Antibody edits at the surface of a Streptomyces nitroreductase/quinone reductase family protein

An arginine, lying just past an acidic turn where a strand begins, marks this site on a nitroreductase/quinone reductase family protein from an unclassified Streptomyces. The binder is an antibody Fv. All structures and effects described here come from computational prediction, and none is measured.

Target sequence: MTSSIEEIITRFRANGGEVGGPFAGKHILLLHTVGRRSGQPLVNPLLYLTEGEALVVAGVNGGAEHDPQWVADLVAAGRATVELPDRQVVVRPYVLRGGDEYDRLYVRLLEYWSDLRAYSARAPRTIPIIKLERLAPAGCRVA

Starting antibody: VH: QVQLTESGPGLVAPSQSLSITCTVSGFSLKKYPIHWVRQPPGKGLEWLVVIYGRGDTNYNSALKSRLSISKDNSKSQVFLKMNSLQTDDTAMYYCARGKTMDYWGQGTTLTVSS VL: DIELTQSPATLSVTPGDSVSLSCRASQSVGKVLHWYQQKSHESPRLLIKYASSLESGIPSRFSGSGSGTDFTLSINSVETEDFGMYFCQQYVQEYLTFGGGTKLEIK

Modelled complex:
């Protein structure tokens, strides 16, 4: 049973990032994208893990034949806003589809979310891993 | 029950420094960011600074050289310091919780008078 | 810095009127825009988050719309307790700014 995207967003915002359902106990971010053809704003709840200052997500799309639309929209825009439980950040995407870094991050993602194995096996494509690298905010001071 | 309470000196002479404390209850400073916002009499709101759960910070760039924020998680207190006070720093000073500022303190008045 | 321009600066209305308050951003903030109400001698109170999401406990006569650079707060049938200041606020790139405010006052 899958809650609607709007229900997930509402729960995220009301419960400090906790959404329940298939995401219970997982770290979730909300990726804000703009449809590259429609211009329509979209909000995409995604599982993520942190590597240094980067946020790491995967374009799983349930193991379907094609990447989720947000991957192409994100690449076309070159940046996006990410909602975290405590802040919003602007990120730049770095898409990985293979190589040593991909393999390493895939293992990390798999340890975090074992269902990824089944989706990867189903998909007739390499599931992309996207590093979301934070752009430095104006006036930033690290404590 | 979520509560934030500001406390400060009230009246300060120009060129002195300000130290204001936000004491919180009903939530953990490790989980929620705390913002400081000020409001001069009859004027709008000006965001000053945030301190996040991990202790990292971000400052209003116009005031960054005069501001410092810190916290003590065990005492549930956040501390704001501002140096080189001038009369135009006279304002109500608020602390507020979270990225949406869903809870605010009642504020503490600072008057900088020569 | 992202500047927020609120208009009008003052809006004089009779209770029962419906009104719209404008907030314009100097560059896109997506949907990361919040609205606050401040009554005389009170702290600000969150009304609307993320452009259109009504905060719990806020009357349904308040609504928000917009994305990108143009945002609207609407009050359907203004009540006497609604008079006061209204501020918009953006929070993109971990840097917050407030609009200058709109004063809603009784005519």
């Amino acid at each position: 049973m899958t809650s609607s995207i709007e229900e997930i967003i509402t729960r995220f915002r009301a419960n400090g990032g906790e959404v329940g359902g298939p995401f219970a106990g997982k770290h979730i971010l909300l990726l804000h994208t703009v449809g590259r053809r429609s211009g329509q704003p979209l909000v995409n709840p995604l599982l993520y893990l942190t590597e240094g200052e980067a946020l790491v997500v995967a374009g799983v799309n349930g193991g379907a034949e094609h990447d989720p639309q947000w991957v192409a929209d994100l690449v076309a825009a070159g940046r996006a806003t990410v909602e975290l439980p405590d802040r919003q950040v602007v990120v730049r995407p770095y898409v990985l589809r293979g190589g040593d870094e991909y393999d390493r991050l895939y293992v990390r993602l798999l340890e975090y979310w074992s269902d990824l194995r089944a989706y990867s096996a189903r998909a007739p494509r390499t599931i992309p891993i996207i590093k979301l690298e934070r752009l430095a905010p104006a006036g930033c001071r690290v404590a | 029950q979520v509560q934030l309470t500001e406390s400060g000196p009230g009246l300060v002479a120009p060129s002195q420094s300000l130290s204001i404390t936000c004491t919180v209850s009903g939530f953990s400073l490790k989980k929620y960011p705390i913002h400081w916002v000020r409001q001069p009499p009859g004027k709008g709101l000006e965001w000053l600074v945030v301190i996040y759960g991990r202790g990292d910070t971000n400052y209003n760039s116009a005031l960054k050289s005069r501001l410092s924020i810190s916290k003590d998680n065990s005492k549930s207190q956040v501390f704001l310091k501002m140096n080189s006070l001038q009369t135009d720093d006279t304002a109500m000073y608020y602390c507020a919780r979270g990225k949406t500022m869903d809870y605010w303190g009642q504020g503490t008045t600072l008057t900088v008078s020569s | 810095d992202i500047e927020l321009t609120q208009s009008p600066a003052t809006l004089s209305v009779t209770p029962g009127d419906s009104v719209s308050l404008s907030c314009r951003a100097s560059q896109s903030v997506g949907k990361v825009l919040h609205w606050y109400q401040q009554k005389s001698h009170e702290s600000p109170r969150l009304l609307i988050k993320y452009a259109s999401s009504l905060e719990s406990g806020i009357p349904s006569r308040f609504s928000g719309s917009g994305s990108g650079t143009d945002f609207t707060l609407s009050i359907n049938s203004v009540e006497t307790e609604d008079f006061g200041m209204y501020f918009c606020q953006q929070y993109v790139q971990e840097y917050l700014t407030f609009g200058g405010g709109t004063k809603l006052e009784i005519k």

Numbering is sequential along each chain. Antibody residues are labelled heavy or light, and all others, including that arginine, R87, are the target's. Each design is made from, and compared with, the template, meaning the best design so far.

Design 1. The edit is K to S at position 99 of the heavy chain, in CDR-H3. The lysine forms a salt bridge with E83, hydrogen-bonds to the L84 backbone and lies along P85, D86 and R87. The result is a large predicted loss, and the antibody cannot be placed reliably. Serine probably lacks the reach and charge that this acidic turn calls for.

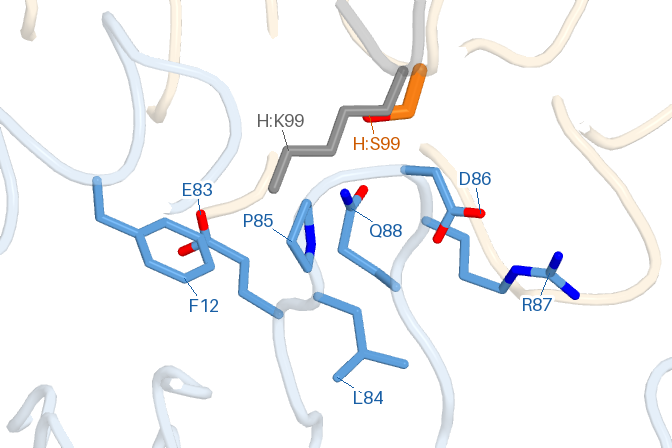
Heavy K to S at position 99, laid onto the template's pose near E83, L84 and D86, with the old side chain gray, the new one orange and target residues blue. The close-ups each come from a single predicted structure, whose polar contacts are dashed; the text goes by what most predictions agree on, which may be fewer bonds.

Design 2. Light CDR-L3 takes Q to N at position 93, where glutamine rests against V90. The edit is computed to be favorable, and this design becomes the template. Asparagine keeps that contact and hydrogen-bonds to the backbone of V90, L135 and A136. The shorter side chain apparently sets its amide at a suitable distance from these main-chain groups.

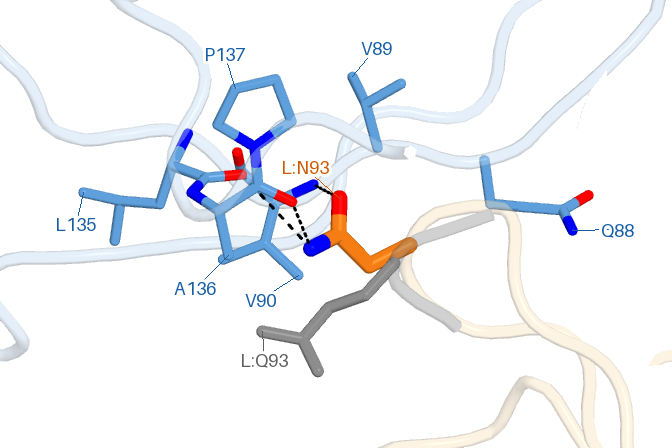
Light Q to N at position 93, with V90, L135 and A136.

Design 3. In heavy CDR-H1, the edit is P to I at position 33, replacing a proline that sits against D86. The modelled interface deteriorates. Isoleucine only grazes D86, and light Y50 loses its hydrogen bond to Q88. The compact proline ring may fit the turn better than a branched side chain does.

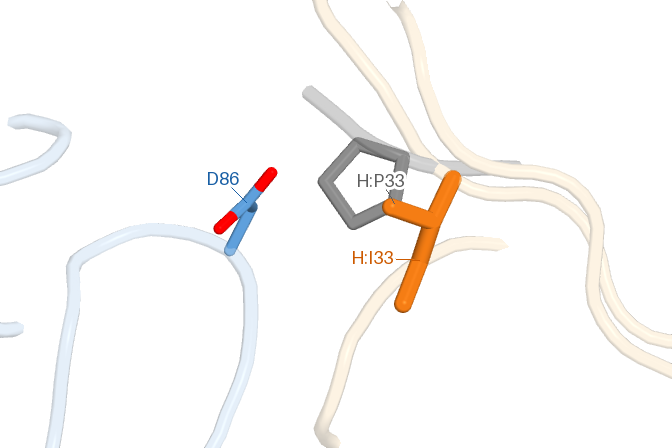
Heavy P to I at position 33, beside D86.

Design 4. The light chain receives N to T at position 93, replacing the amide bonded to the backbone of V90, L135 and A136. This is predicted to destabilize the complex. Threonine still touches V90 but makes none of those bonds. Light Y91 gains contact with Q88, while light E94 loses its salt bridge to R87 and its backbone bond to Q88. A short hydroxyl side chain seems a poor substitute for the amide.

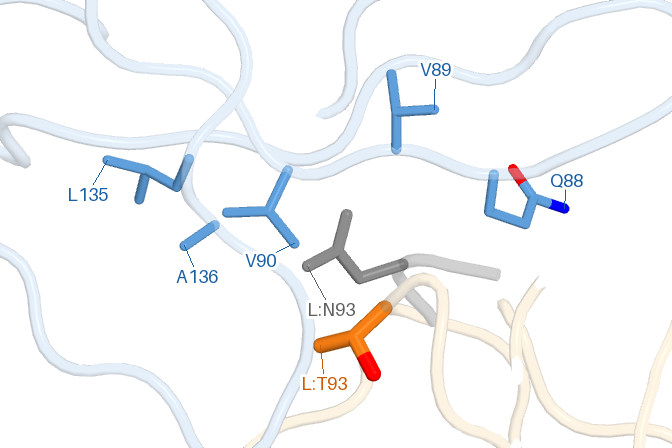
Light N to T at position 93, with V90, L135 and A136.

Design 5. Light CDR-L2 takes Y to F at position 50. The tyrosine lies against R13 and E83 and hydrogen-bonds to E83 and Q88. The modelled interface is essentially unchanged, and the template is retained. Phenylalanine keeps the contacts with R13 and E83 without the hydrogen bonds, suggesting that the hydroxyl contributes little.

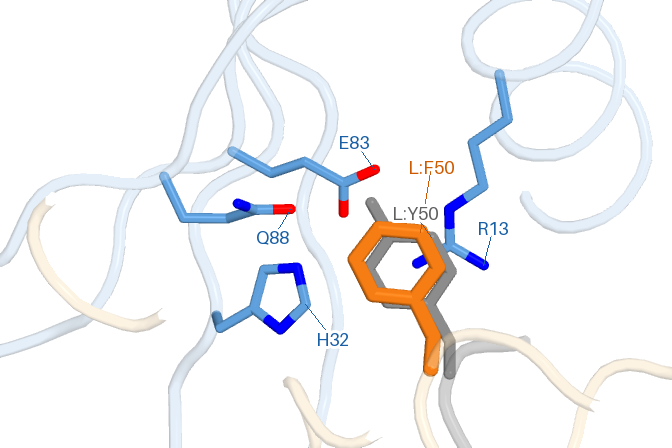
Light Y to F at position 50, with R13, E83 and Q88.

Design 6. The edit is P to K at position 33 of the heavy chain, again replacing the proline against D86. It is computed to be strongly unfavorable, leaving no dependable binding pose. Although lysine could in principle pair with D86, it may be too long for the space, and it would add positive charge near R87.

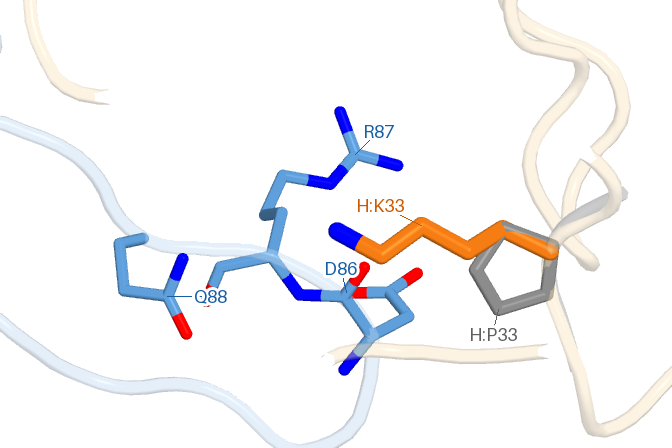
Heavy P to K at position 33, laid onto the template's pose near D86 and R87.

Design 7. Heavy CDR-H2 takes D to E at position 56, where aspartate forms a salt bridge with R87. The predicted effect is neutral, so the template keeps aspartate. Glutamate makes the same bridge, probably because the flexible arginine can meet a carboxylate at either length.

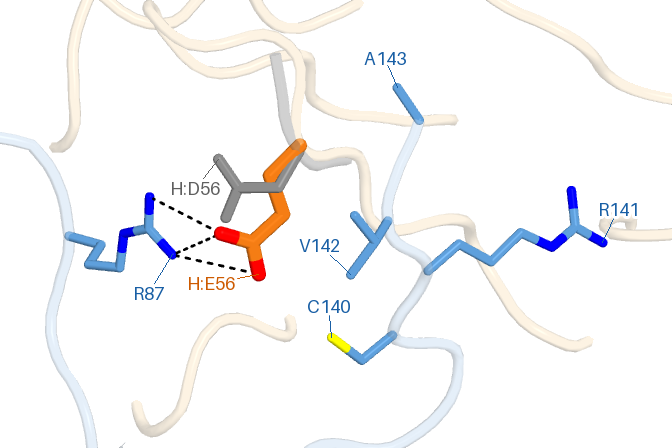
Heavy D to E at position 56, with R87.

Design 8. The edit N to Y at position 93 of the light chain replaces the asparagine bonded to V90, L135 and A136. A predicted loss follows. Tyrosine touches V90, A136 and P137 and hydrogen-bonds to R79, but the asparagine's bonds disappear, as do the backbone bonds from light Y91 and light E94 to Q88. The added surface apparently cannot make up for the lost main-chain pairing.

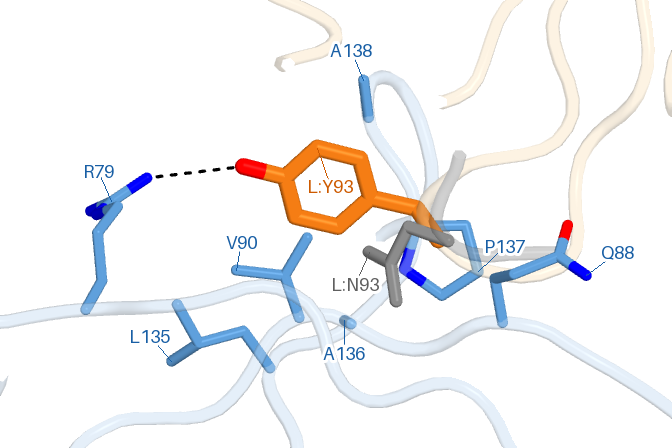
Light N to Y at position 93, with R79, V90, A136 and P137.

Design 9. Light CDR-L3 takes E to W at position 94. The glutamate forms salt bridges with R87 and R134, lies against R87 and V89, and pairs its backbone with that of Q88. The modelled interface deteriorates sharply. Tryptophan rests instead on L135, A136 and P137. Light S67 gains contact with P41, but light Y50 and light Y91 lose hydrogen bonds to Q88, and light N93 loses its bond to V90. Removing the charge between the arginines probably unsettles the surrounding interface.

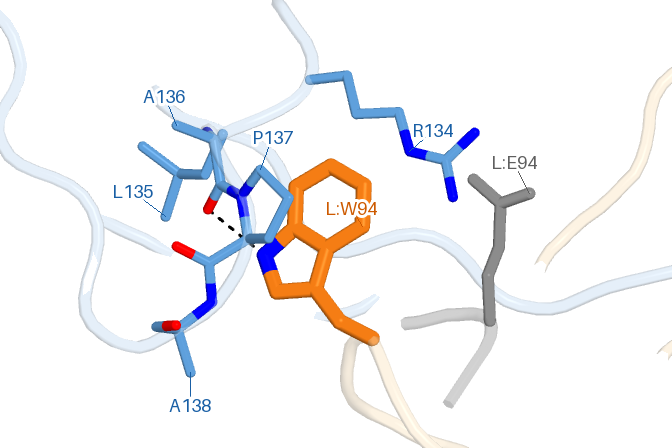
Light E to W at position 94, with the earlier antibody laid onto the new pose near R134, L135, A136 and P137.

Design 10. The light chain receives Y to T at position 50, replacing the tyrosine that contacts R13, E83 and Q88. This is predicted to destabilize the complex severely, and no trustworthy arrangement emerges. Since phenylalanine is tolerated, the aromatic ring is the likely requirement.

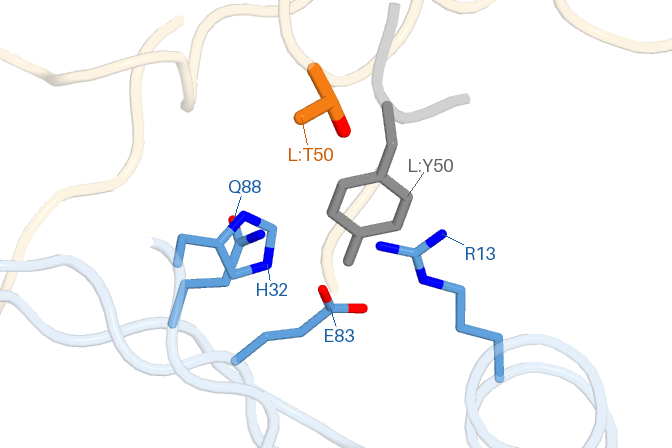
Light Y to T at position 50, near R13, E83 and Q88.

Design 11. The edit is E to M at position 94 of the light chain, where glutamate bridges R87 and R134. The predicted loss is large, and the antibody's placement becomes uncertain. Methionine is close to glutamate in size but uncharged, which points to the missing carboxylate, more than bulk, as the problem common to both edits here.

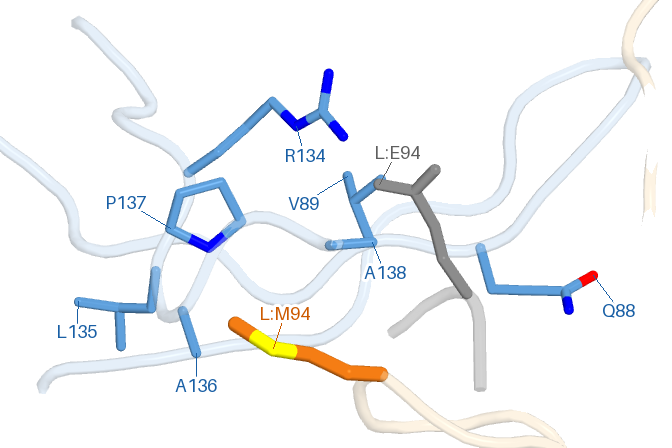
Light E to M at position 94, laid onto the template's pose near Q88, V89 and R134.

Design 12. Heavy CDR-H2 takes Y to N at position 52, where tyrosine lies against D86 and R87. The edit is computed to be highly unfavorable, with no credible model of the complex. Asparagine presumably cannot supply the broad face that the ring presents to these residues.

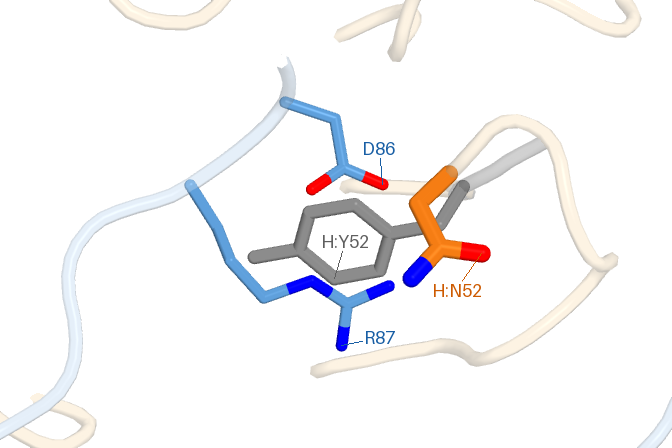
Heavy Y to N at position 52, laid onto the template's pose near D86 and R87.

Design 13. In light CDR-L1, the edit is V to F at position 32, where valine touches only Q88. The modelled interface improves, and this design becomes the template. Phenylalanine spans H32, T81, E83 and Q88 of the target, probably covering strand surface that valine cannot reach. Heavy framework residue S61 also meets G139, while light K31 leaves P41 and light Y50 gives up its contacts with E83.

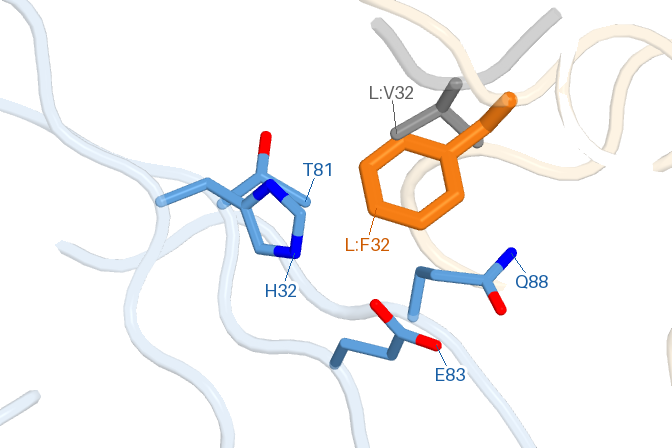
Light V to F at position 32, with target H32, T81, E83 and Q88.

Design 14. The light chain takes N to G at position 93. In the current template, asparagine bonds to V90, L135 and A136, and its backbone pairs with that of Q88. The outcome is a predicted loss. Glycine scarcely meets Q88 and V90, the antibody shifts, light E94 loses its salt bridge to R87, and heavy S61 leaves G139. The amide likely helps hold the loop in place.

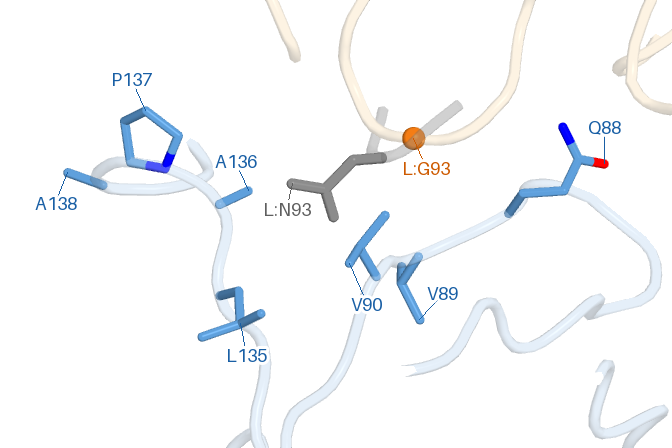
Light N to G at position 93, with Q88, V90, L135 and A136.

Design 15. The edit Y to P at position 52 of the heavy chain replaces the tyrosine lying against D86 and R87. It is predicted to destabilize the complex. Proline only brushes D86, and the pose moves. Hydrogen bonds form from heavy R54 to H27 and from the light N93 backbone to R87, but heavy D56 loses its salt bridge, light N93 its bond to L135, and heavy S61 its contact with G139. As with asparagine, the absent aromatic face is a plausible cause.

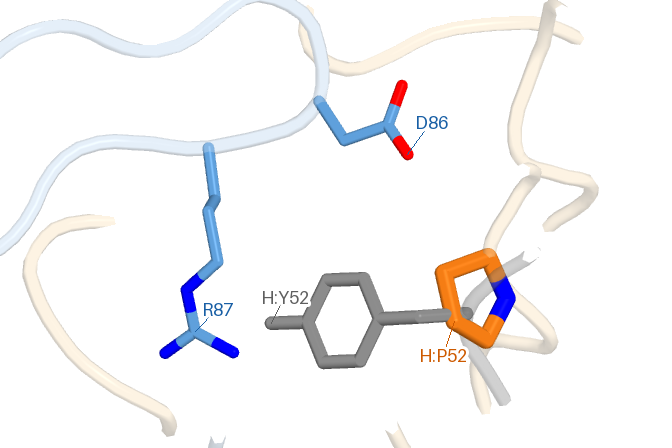
Heavy Y to P at position 52, with D86 and R87.

Design 16. The light chain receives N to L at position 93, replacing the asparagine bonded to Q88, V90, L135 and A136. The edit is computed to be unfavorable. Leucine retains only the contact with V90, and light E94 loses its backbone bond to Q88. Leucine resembles asparagine in shape, so the polar amide appears to be what matters.

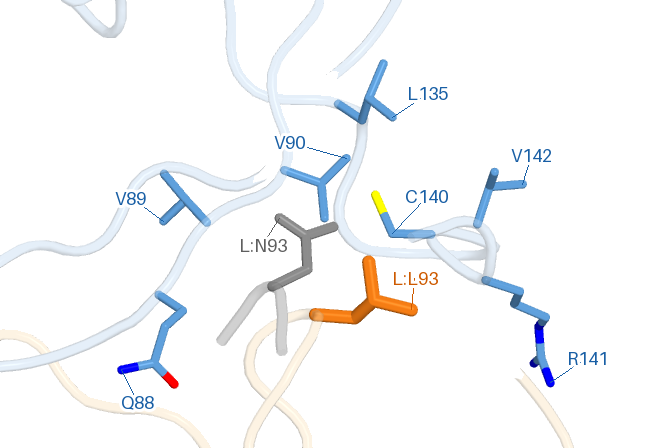
Light N to L at position 93, with Q88, V90 and L135.

Design 17. The edit is F to K at position 32 of the light chain, where the ring covers target H32, T81, E83 and Q88. The modelled interface deteriorates greatly, and no reliable pose is found. Despite the nearby E83, this patch seems to suit an uncharged side chain better than a flexible, charged one.

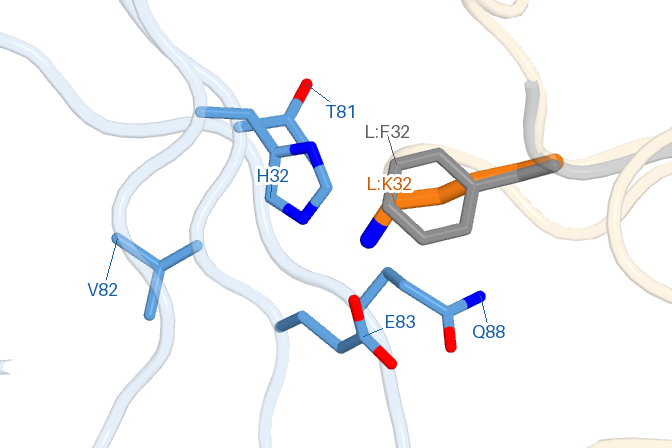
Light F to K at position 32, laid onto the template's pose near target H32, T81, E83 and Q88.

The best design overall is design 13, which carries Q to N at position 93 and V to F at position 32, both in the light chain. Its interface is modelled with confidence and represents a large predicted gain over the start.

Final antibody: VH: QVQLTESGPGLVAPSQSLSITCTVSGFSLKKYPIHWVRQPPGKGLEWLVVIYGRGDTNYNSALKSRLSISKDNSKSQVFLKMNSLQTDDTAMYYCARGKTMDYWGQGTTLTVSS VL: DIELTQSPATLSVTPGDSVSLSCRASQSVGKFLHWYQQKSHESPRLLIKYASSLESGIPSRFSGSGSGTDFTLSINSVETEDFGMYFCQQYVNEYLTFGGGTKLEIK

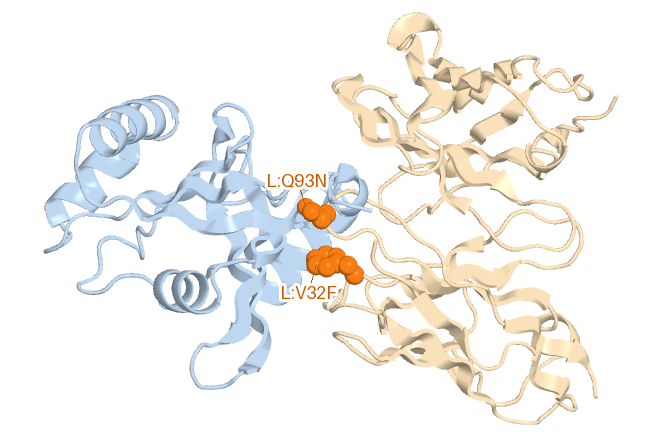
The final complex, with the target pale blue, the antibody pale orange and side chains that differ from the start as orange spheres.

The predictions favor a binder that matches the charges and exposed backbone along target E83 to V90 and the neighboring R134 to A136. They favor lysine at heavy 99 for E83 and the turn, and glutamate at light 94 between R87 and R134. Either acid serves at heavy 56, though no uncharged residue is tested there. At light 93, asparagine outperforms every alternative tried, apparently by bonding to the target's main chain.

Aromatic rings are favored at heavy 52 against D86 and R87, at light 50 against R13, and at light 32 over the strands bearing target H32, T81 and Q88. Compact proline is preferred at heavy 33. The predictions argue against removing the charge at heavy 99 or light 94, trading the rings for small side chains, or placing lysine at heavy 33 or light 32 merely because a target acid lies nearby.